The target is the ribonuclease P protein component, with this sequence: MSAQTYGKTLRLLSPGDFKQVFDKATFRAPHQHFMLLACSNGLEHPRLGLVISKKNVRHAVNRNRIKRQVREYFRLHQQELPAIDCIFLARRGLDQVDSPTLVKQLQAQFKRLSKKALRDNP

The starting design is a 67-residue minibinder: DEEEELEELLENAKDSKDFKELYRKAKKLQKEYEESGGGDDEEDEFILEIAEAMMDVVEEWVERENQ

Predicted structure:
């Protein structure tokens, strides 16, 4: 019961949730192997959506591994983030990045994204 | 082909308004990118990347709804 509630509150759940972030695309944090897009959400916590296509990450085992890594990072660091809806977009080559490197890259890019969101006083 | 299949599935999908809007916006952005001659700068490449991401979301949802 309680474990499922935790997961849903941190996720973009519907196509409308994704559409809103894409439509606004207010804050961007690009990187060689992924991009973060975000907009303010009016909630009291951030939310995450993932777009990891076969075109950019061919094998499902790698897509699932990356999903777990990004979700875990987001879950552990959510209190450091402003109230934004964020989309993680995979780019080509992401499956070649080892776990420790990806964690450092996520930390750097989420920090950049947070700075941008806080400047707009969301 | 795959695009025609997606369009047909979207027409038949229940509660698909947001996905149809996302699909239309993605196609519009792709057309604008093509009309700019394929884009030479970072903003044009960003727009294409966003359009492709929108399509990925639509495709994933349609696959889920057909299960």
């Amino acid at each position: 019961m309680s474990a499922q509630t935790y997961g849903k509150t941190l996720r973009l759940l519907s196509p409308g949730d994704f559409k809103q972030v894409f439509d606004k695309a207010t804050f961007r944090a690009p990187h060689q192997h992924f991009m973060l897009l975000a907009c303010s959400n009016g909630l009291e916590h951030p939310r995450l959506g993932l777009v990891i296509s076969k075109k950019n990450v061919r094998h499902a085992v790698n897509r699932n591994r990356i999903k777990r890594q990004v979700r875990e990072y987001f879950r552990l660091h959510q209190q450091e983030l402003p109230a934004i809806d964020c989309i993680f977009l995979a780019r080509r080559g992401l499956d070649q990045v080892d776990s420790p490197t990806l964690v450092k890259q996520l930390q750097a890019q989420f920090k950049r994204l947070s700075k941008k969101a806080l400047r707009d006083n969301p | 082909d795959e695009e025609e299949e997606l369009e047909e599935l979207l027409e038949n999908a229940k509660d698909s308004k947001d996905f149809k809007e996302l699909y239309r916006k993605a196609k519009k952005l792709q057309k604008e990118y093509e009309e700019s001659g394929g884009g030479d700068d970072e903003e044009d490449e960003f727009i294409l990347e966003i359009a492709e991401a929108m399509m990925d979301v639509v495709e994933e949802w349609v696959e889920r709804e057909n299960q």

All structures and binding effects described here are computed, not measured.

Would K25E, E49L and D56T make the binder better or worse than the template, meaning the best design so far, here the starting one?

Prediction: Neither; about the same. K25E, on helix 2, trades a salt bridge with the target's D23 for a like charge beside it and contact with K19. On helix 3, E49L gives up a salt bridge to target R91 but adds packing against L89 and R91, and D56T loses a hydrogen bond to target S53. The extra packing may offset the polar losses. The template is unchanged.

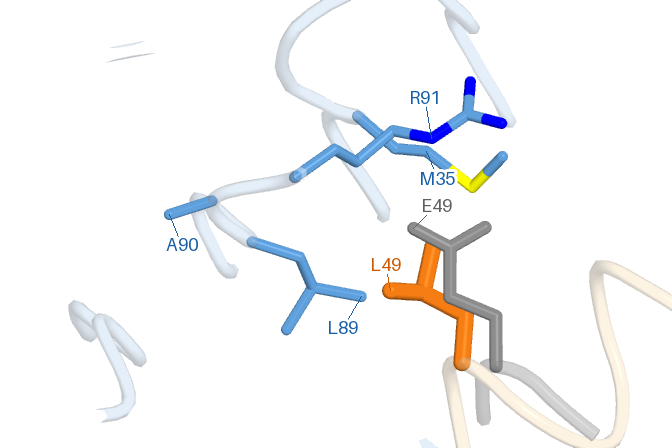
E49L beside target M35, L89, A90 and R91, with the old side chain in gray, the new one in orange and the target's residues in blue. Here and below, any dashes link polar atoms that lie close in one sampled model; a bond that most other predictions lack is treated as absent in the text.

Are D56E and N66L bad news for binding?

Prediction: No, neither good nor bad. The longer glutamate still rests on the target's V51 and S53, though without the hydrogen bond, and binder position 66 makes no lasting contact either way. That hydrogen bond looks dispensable. Neither substitution is kept.

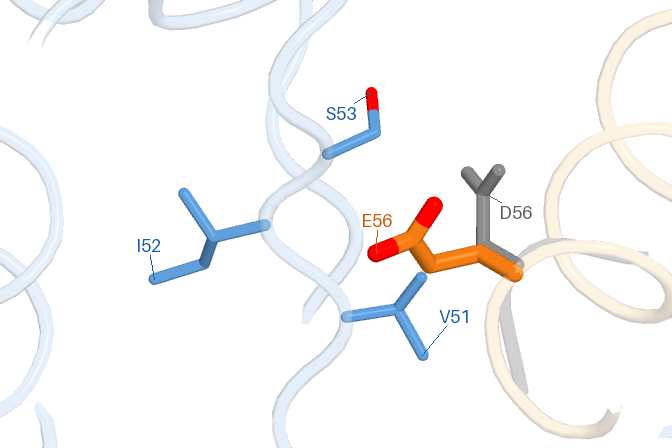
D56E beside target V51, I52 and S53.

Were the binder to carry M54R, D56Q and W61F, how would it fare?

Prediction: Likely better, and this candidate becomes the template. Arginine at 54 keeps methionine's contact with target F22 and adds a hydrogen bond to that residue's backbone, plus a salt bridge to D23. Phenylalanine at 61 settles against target L13, S14, P15 and F18, where the bulkier tryptophan has no stable contact. Glutamine at 56 stays on target V51 and S53, minus the hydrogen bond.

Elsewhere, the binder's L22 gains contact with target P15 and F22, while its K25 loses the bridge to D23 and its E49 leaves M35. Positions 54 and 61 are plausible sources of the gain, but neither is tested alone.

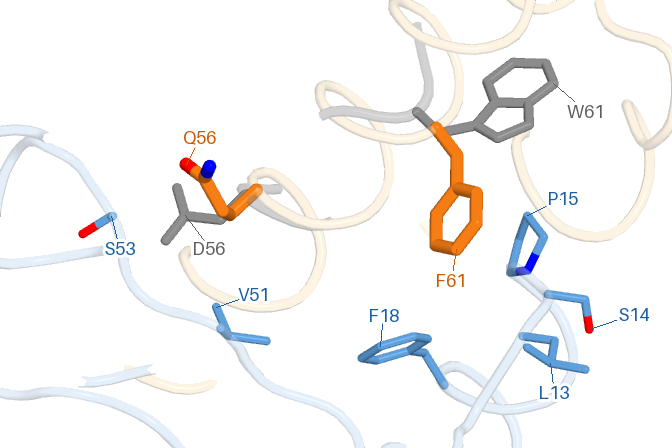
D56Q and W61F with target L13, S14, P15, F18, V51 and S53.

True or false: R54Y with V57T would boost the binder's predicted affinity?

Prediction: False; affinity goes down. Tyrosine still touches target F22 and hydrogen-bonds to D23, but being uncharged it cannot keep the salt bridge. Threonine puts a hydroxyl where valine meets the rings of target F18 and F22, and holds on to F18 only. The binder's L22 also loses target F22. Either substitution could be responsible, and both are dropped.

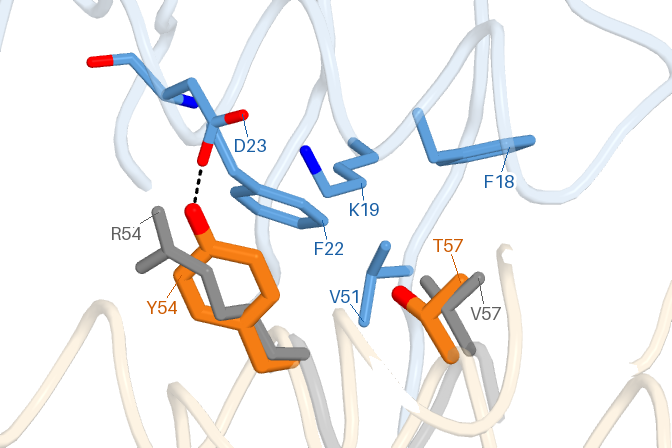
R54Y and V57T near target F18, K19, F22, D23 and V51.

Do D15E, E21M and I50V strengthen the modelled binding?

Prediction: No, it stays about the same. Binder position 15, in a loop, only grazes the target with either acid. Methionine at 21 still lies against target K19 but forms no salt bridge, and the shorter valine at 50 keeps target F22 while losing L37. These losses seem affordable, and the template stands.

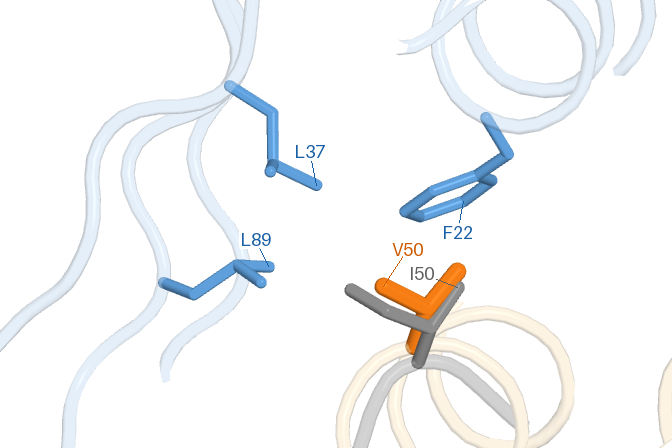
I50V with target F22, L37 and L89.

What is the call on E49Q with R54D: keep, cut or indifferent?

Prediction: Cut; binding worsens sharply. The candidate cannot be placed reliably on the target, so there are no new contacts to read. In the template, binder E49 pairs with target R91 and binder R54 with target D23. The substitutions remove the first charge and reverse the second, which would probably set one acid against another.

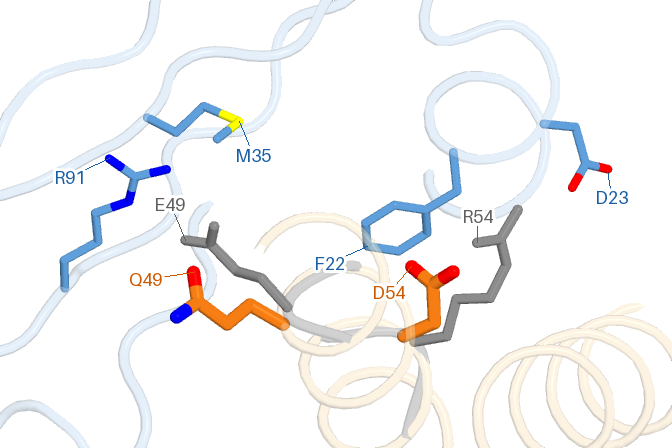
E49Q and R54D overlaid on the template's pose, with target F22, D23, M35 and R91.

Would a candidate with F19Y and L22Q be expected to bind better or worse than the template?

Prediction: Worse. Tyrosine at 19 touches target P15 just as phenylalanine does. Leucine at 22, however, spans target P15, K19 and F22, and glutamine retains only K19. The binder's D18 and E21 lose packing too. A polar amide is probably a poor partner for proline and phenylalanine rings, and the pair is set aside.

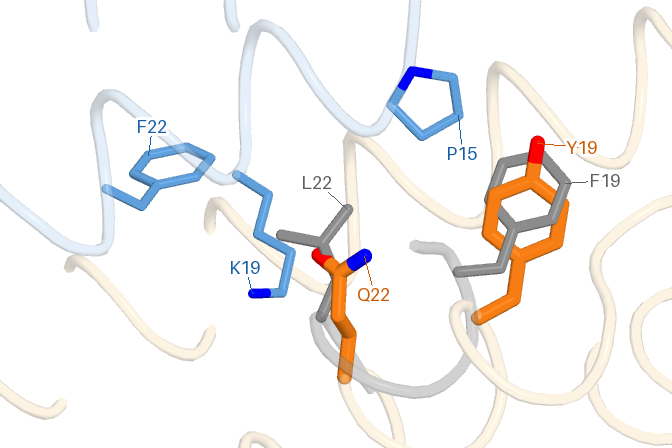
L22Q and F19Y near target P15, K19 and F22.

Is it bad news for the binder to take on E21D and F46M?

Prediction: No, it's good news, and both enter the template. Aspartate at 21 keeps contact with target K19 but not the salt bridge. Position 46 shifts from target R28, M35 and L37 to P30 and M35, and the binder's E49 regains M35. Flexible methionine may suit these target strands better than a rigid ring, although the contacts alone do not clearly explain the gain.

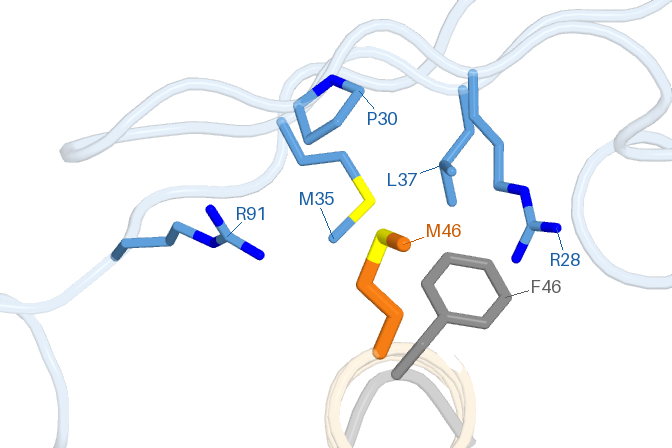
F46M among target R28, P30, M35, L37 and R91.

How would the binder fare with D15N, V57L and E60D?

Prediction: Likely worse than the template, which stays. Leucine at 57 keeps target F18 and F22 and even reaches V51. But binder positions 15 and 60 lose their faint contacts, with target P15 and with L50 and I52 respectively, and binder E49 no longer packs against R91. The larger leucine may nudge the helix out of place, though its effect is not isolated.

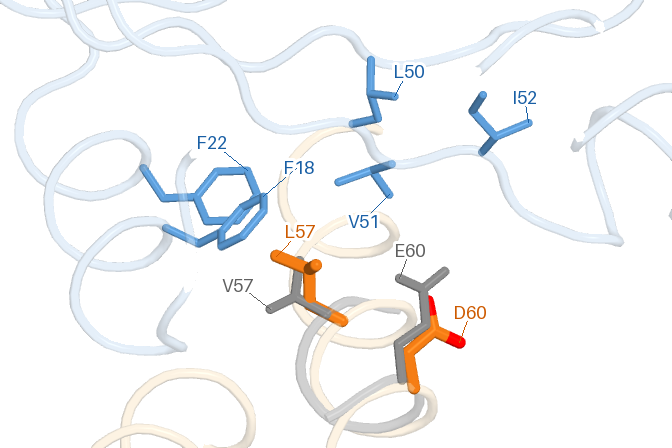
V57L and E60D with target F18, F22, L50, V51 and I52.

True or false: F19L and L22M together would raise the computed affinity?

Prediction: True, affinity goes up, making this the new template. Leucine at 19 preserves the contact with target P15. Methionine at 22 keeps target P15, K19 and F22 and extends to F18. Its longer, unbranched side chain plausibly fits more closely along this target helix.

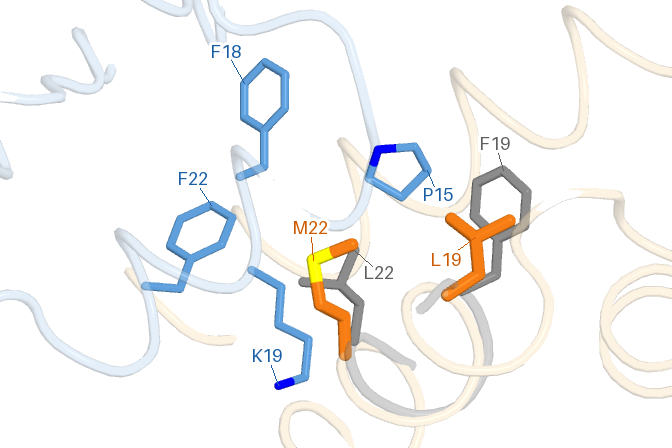
L22M and F19L beside target P15, F18, K19 and F22.

Do D15P, D21G and F61D tighten the predicted binding?

Prediction: No, it gets much weaker, and the candidate is discarded. No dependable bound structure emerges, so only the old contacts offer clues. F61D puts a charge in place of the ring that covers target L13, S14, P15 and F18, a largely nonpolar patch. Glycine removes the side chain touching target K19 and may loosen helix 2, while proline may reshape the binder loop next to target P15.

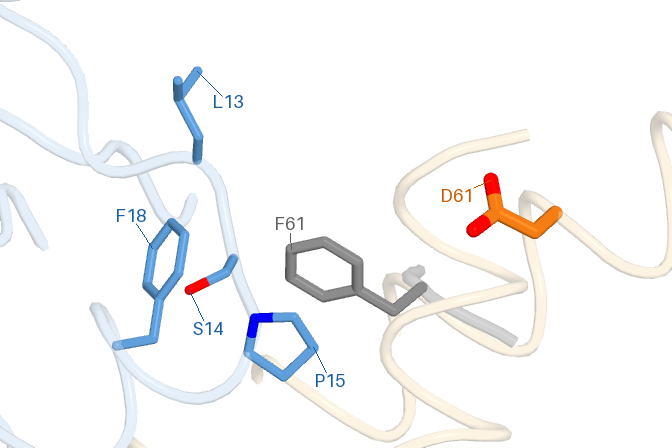
F61D overlaid on the template's pose, with target L13, S14, P15 and F18.

Keep, cut or indifferent: M46V with E49P?

Prediction: Cut; binding worsens. In the current template, M46 reaches target R28, P30 and M35, whereas valine reaches only R28. Proline at 49 gives up the salt bridge to target R91 and the packing around it, merely brushing L89. The binder's E43 also loses its bridge to R28, although its D21 gains one to K19. Both new side chains seem too short, and proline may distort helix 3.

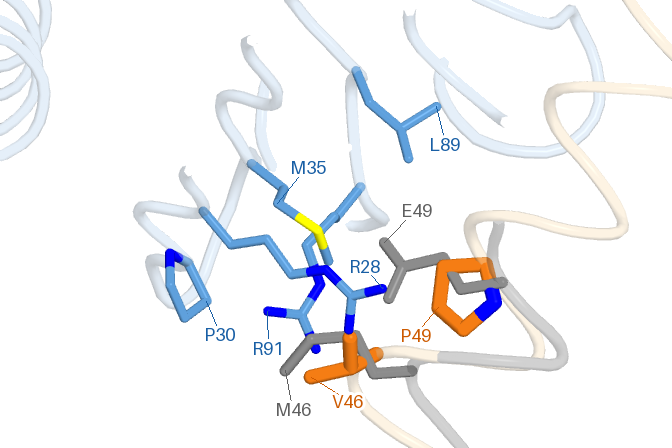
M46V and E49P near target R28, P30, M35, L89 and R91.

Would K17T and E34R leave the binder better or worse off?

Prediction: Neither; about the same. Both positions lie on helix 2 and make no consistent contact with the target before or after. The binder's I50 picks up target M35 without evident benefit, and the template is retained.

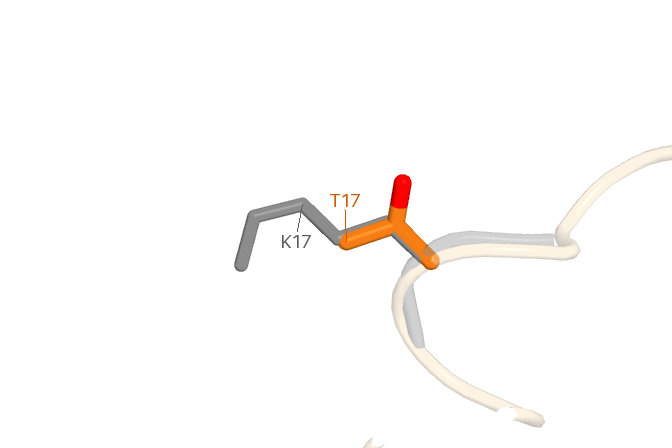
K17T, with no target residue near enough to be drawn.

Are L19A and E52L bad news at the interface?

Prediction: No, neither good nor bad, and they are not adopted. Even alanine at 19 still touches target P15, so a large side chain seems unnecessary there. Leucine at 52 loses the salt bridge to target K55, and binder D15, E49 and F61 each shed some packing, all at no apparent cost.

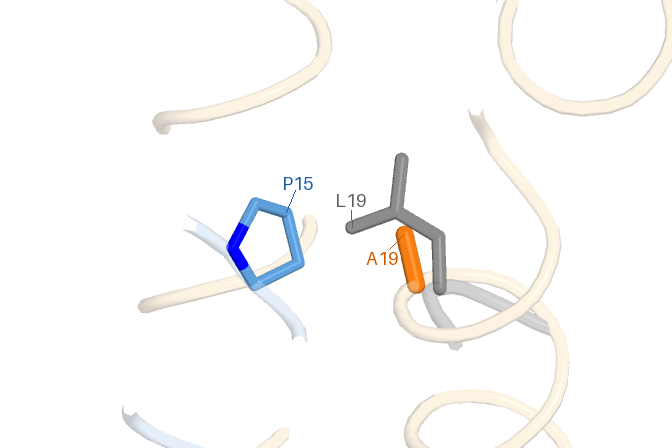
L19A beside target P15.

Were the binder to carry M22F and E49L, how would it compare with the template?

Prediction: Likely far worse, so both are rejected. The new ring at 22 touches target F18, K19 and F22 but misses P15. Leucine at 49 keeps its packing and loses the salt bridge to target R91. The bridge from binder E43 to target R28 also goes, and although binder D21 gains one to K19, both it and K25 end up near like charges. Since E49L is tolerated in the first candidate, the bulky ring is the likelier culprit, though the background differs.

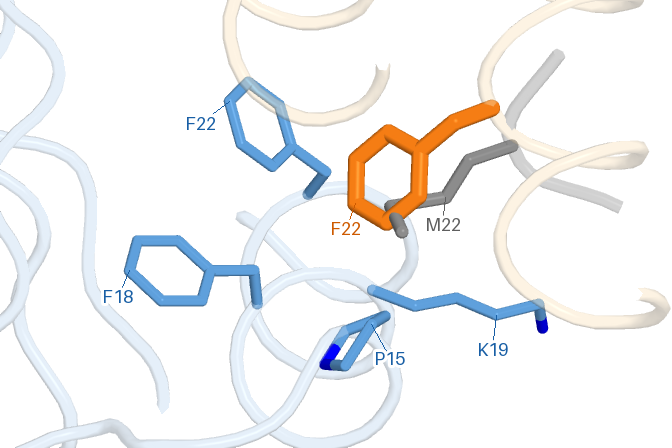
M22F with target P15, F18, K19 and F22.

True or false: L19F with F61V would improve the expected affinity?

Prediction: False; affinity falls steeply, and the template holds. Phenylalanine at 19, familiar from earlier templates, still meets target P15. Valine at 61 loses the whole patch of target L13, S14, P15 and F18. It is hydrophobic but apparently too short to reach, which probably explains most of the drop.

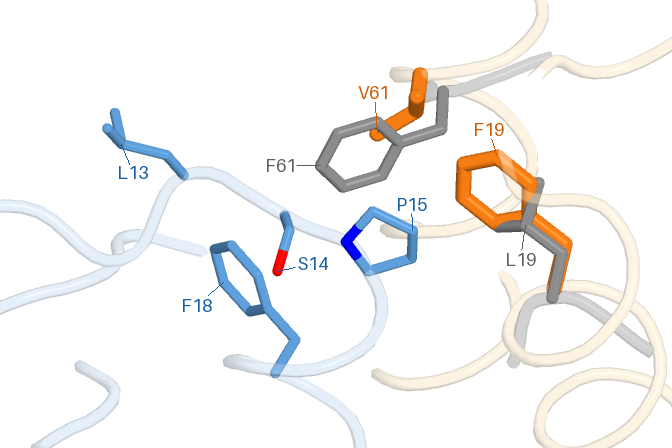
F61V and L19F near target L13, S14, P15 and F18.

Does combining I50V with R54Y strengthen the modelled binding?

Prediction: No, binding gets weaker, and neither is kept. This time valine at 50 loses both target F22 and L37. Tyrosine offers target D23 a hydrogen bond in place of a salt bridge and drops the bond to F22's backbone. Binder M22 also slips off target F18 and F22, and binder E43 parts from R28. The earlier tolerance of I50V points tentatively to the missing arginine.

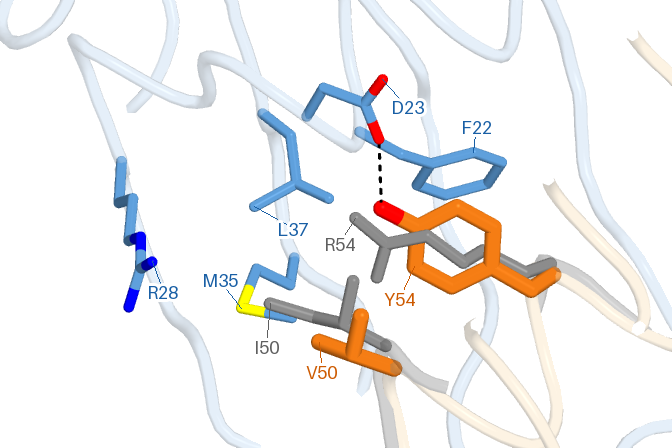
R54Y and I50V with target F22, D23, R28, M35 and L37.

What is the call on D21T, M22Q and R54Y: keep, cut or indifferent?

Prediction: Cut; binding worsens greatly. Threonine at 21 loses target K19, and glutamine at 22 keeps K19 but abandons P15, F18 and F22. Tyrosine at 54 lies against target K19 and F22 with none of arginine's polar bonds. Binder D18 and E49 lose packing as well. Weakening positions 22 and 54 together probably loosens the hold of both binder helices on the same target helix.

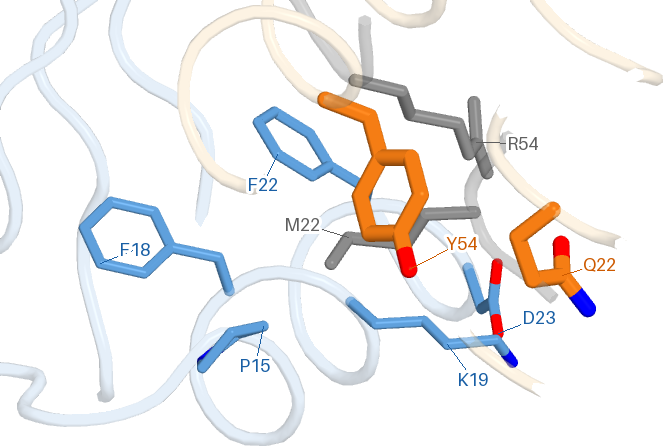
M22Q and R54Y beside target P15, F18, K19, F22 and D23.

The best design overall is the tenth candidate, which is predicted to bind far better than the start, with a confidently modelled interface. It carries F19L, E21D, L22M, F46M, M54R, D56Q and W61F: DEEEELEELLENAKDSKDLKDMYRKAKKLQKEYEESGGGDDEEDEMILEIAEARMQVVEEFVERENQ

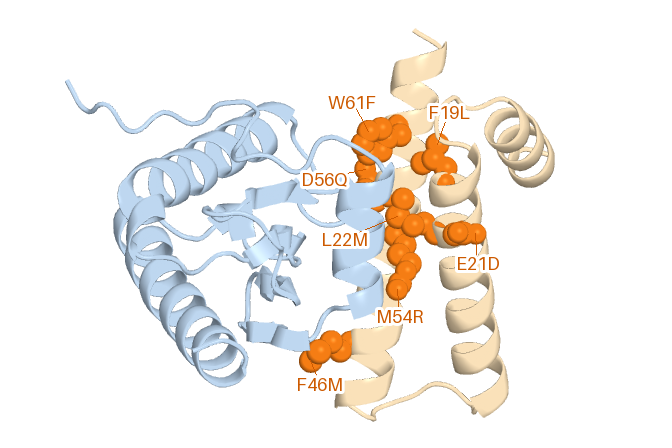
The whole final complex, with the target in pale blue, the binder in pale orange and the side chains that differ from the start as orange spheres.

So what does this target want? The substitutions come in groups, so each position's role is an inference, but the predictions favor well-fitted nonpolar side chains around the target's P15, F18 and F22. On the binder, that means phenylalanine at 61, methionine at 22 (leucine also serves) and valine at 57. Beside them they favor arginine at 54, which can both lie against target F22 and pair with D23. Facing the target's strands, the preferred arrangement has methionine at 46 and a glutamate at 49 that pairs with target R91.

Binder positions 19, 52 and 56 look more forgiving, and not every salt bridge or hydrogen bond needs preserving. The predictions disfavor candidates with a small or charged residue at 61, glutamine or phenylalanine at 22, tyrosine or aspartate at 54, threonine or leucine at 57, or valine at 46 together with proline at 49. At the nonpolar positions, size and shape appear to matter along with hydrophobicity.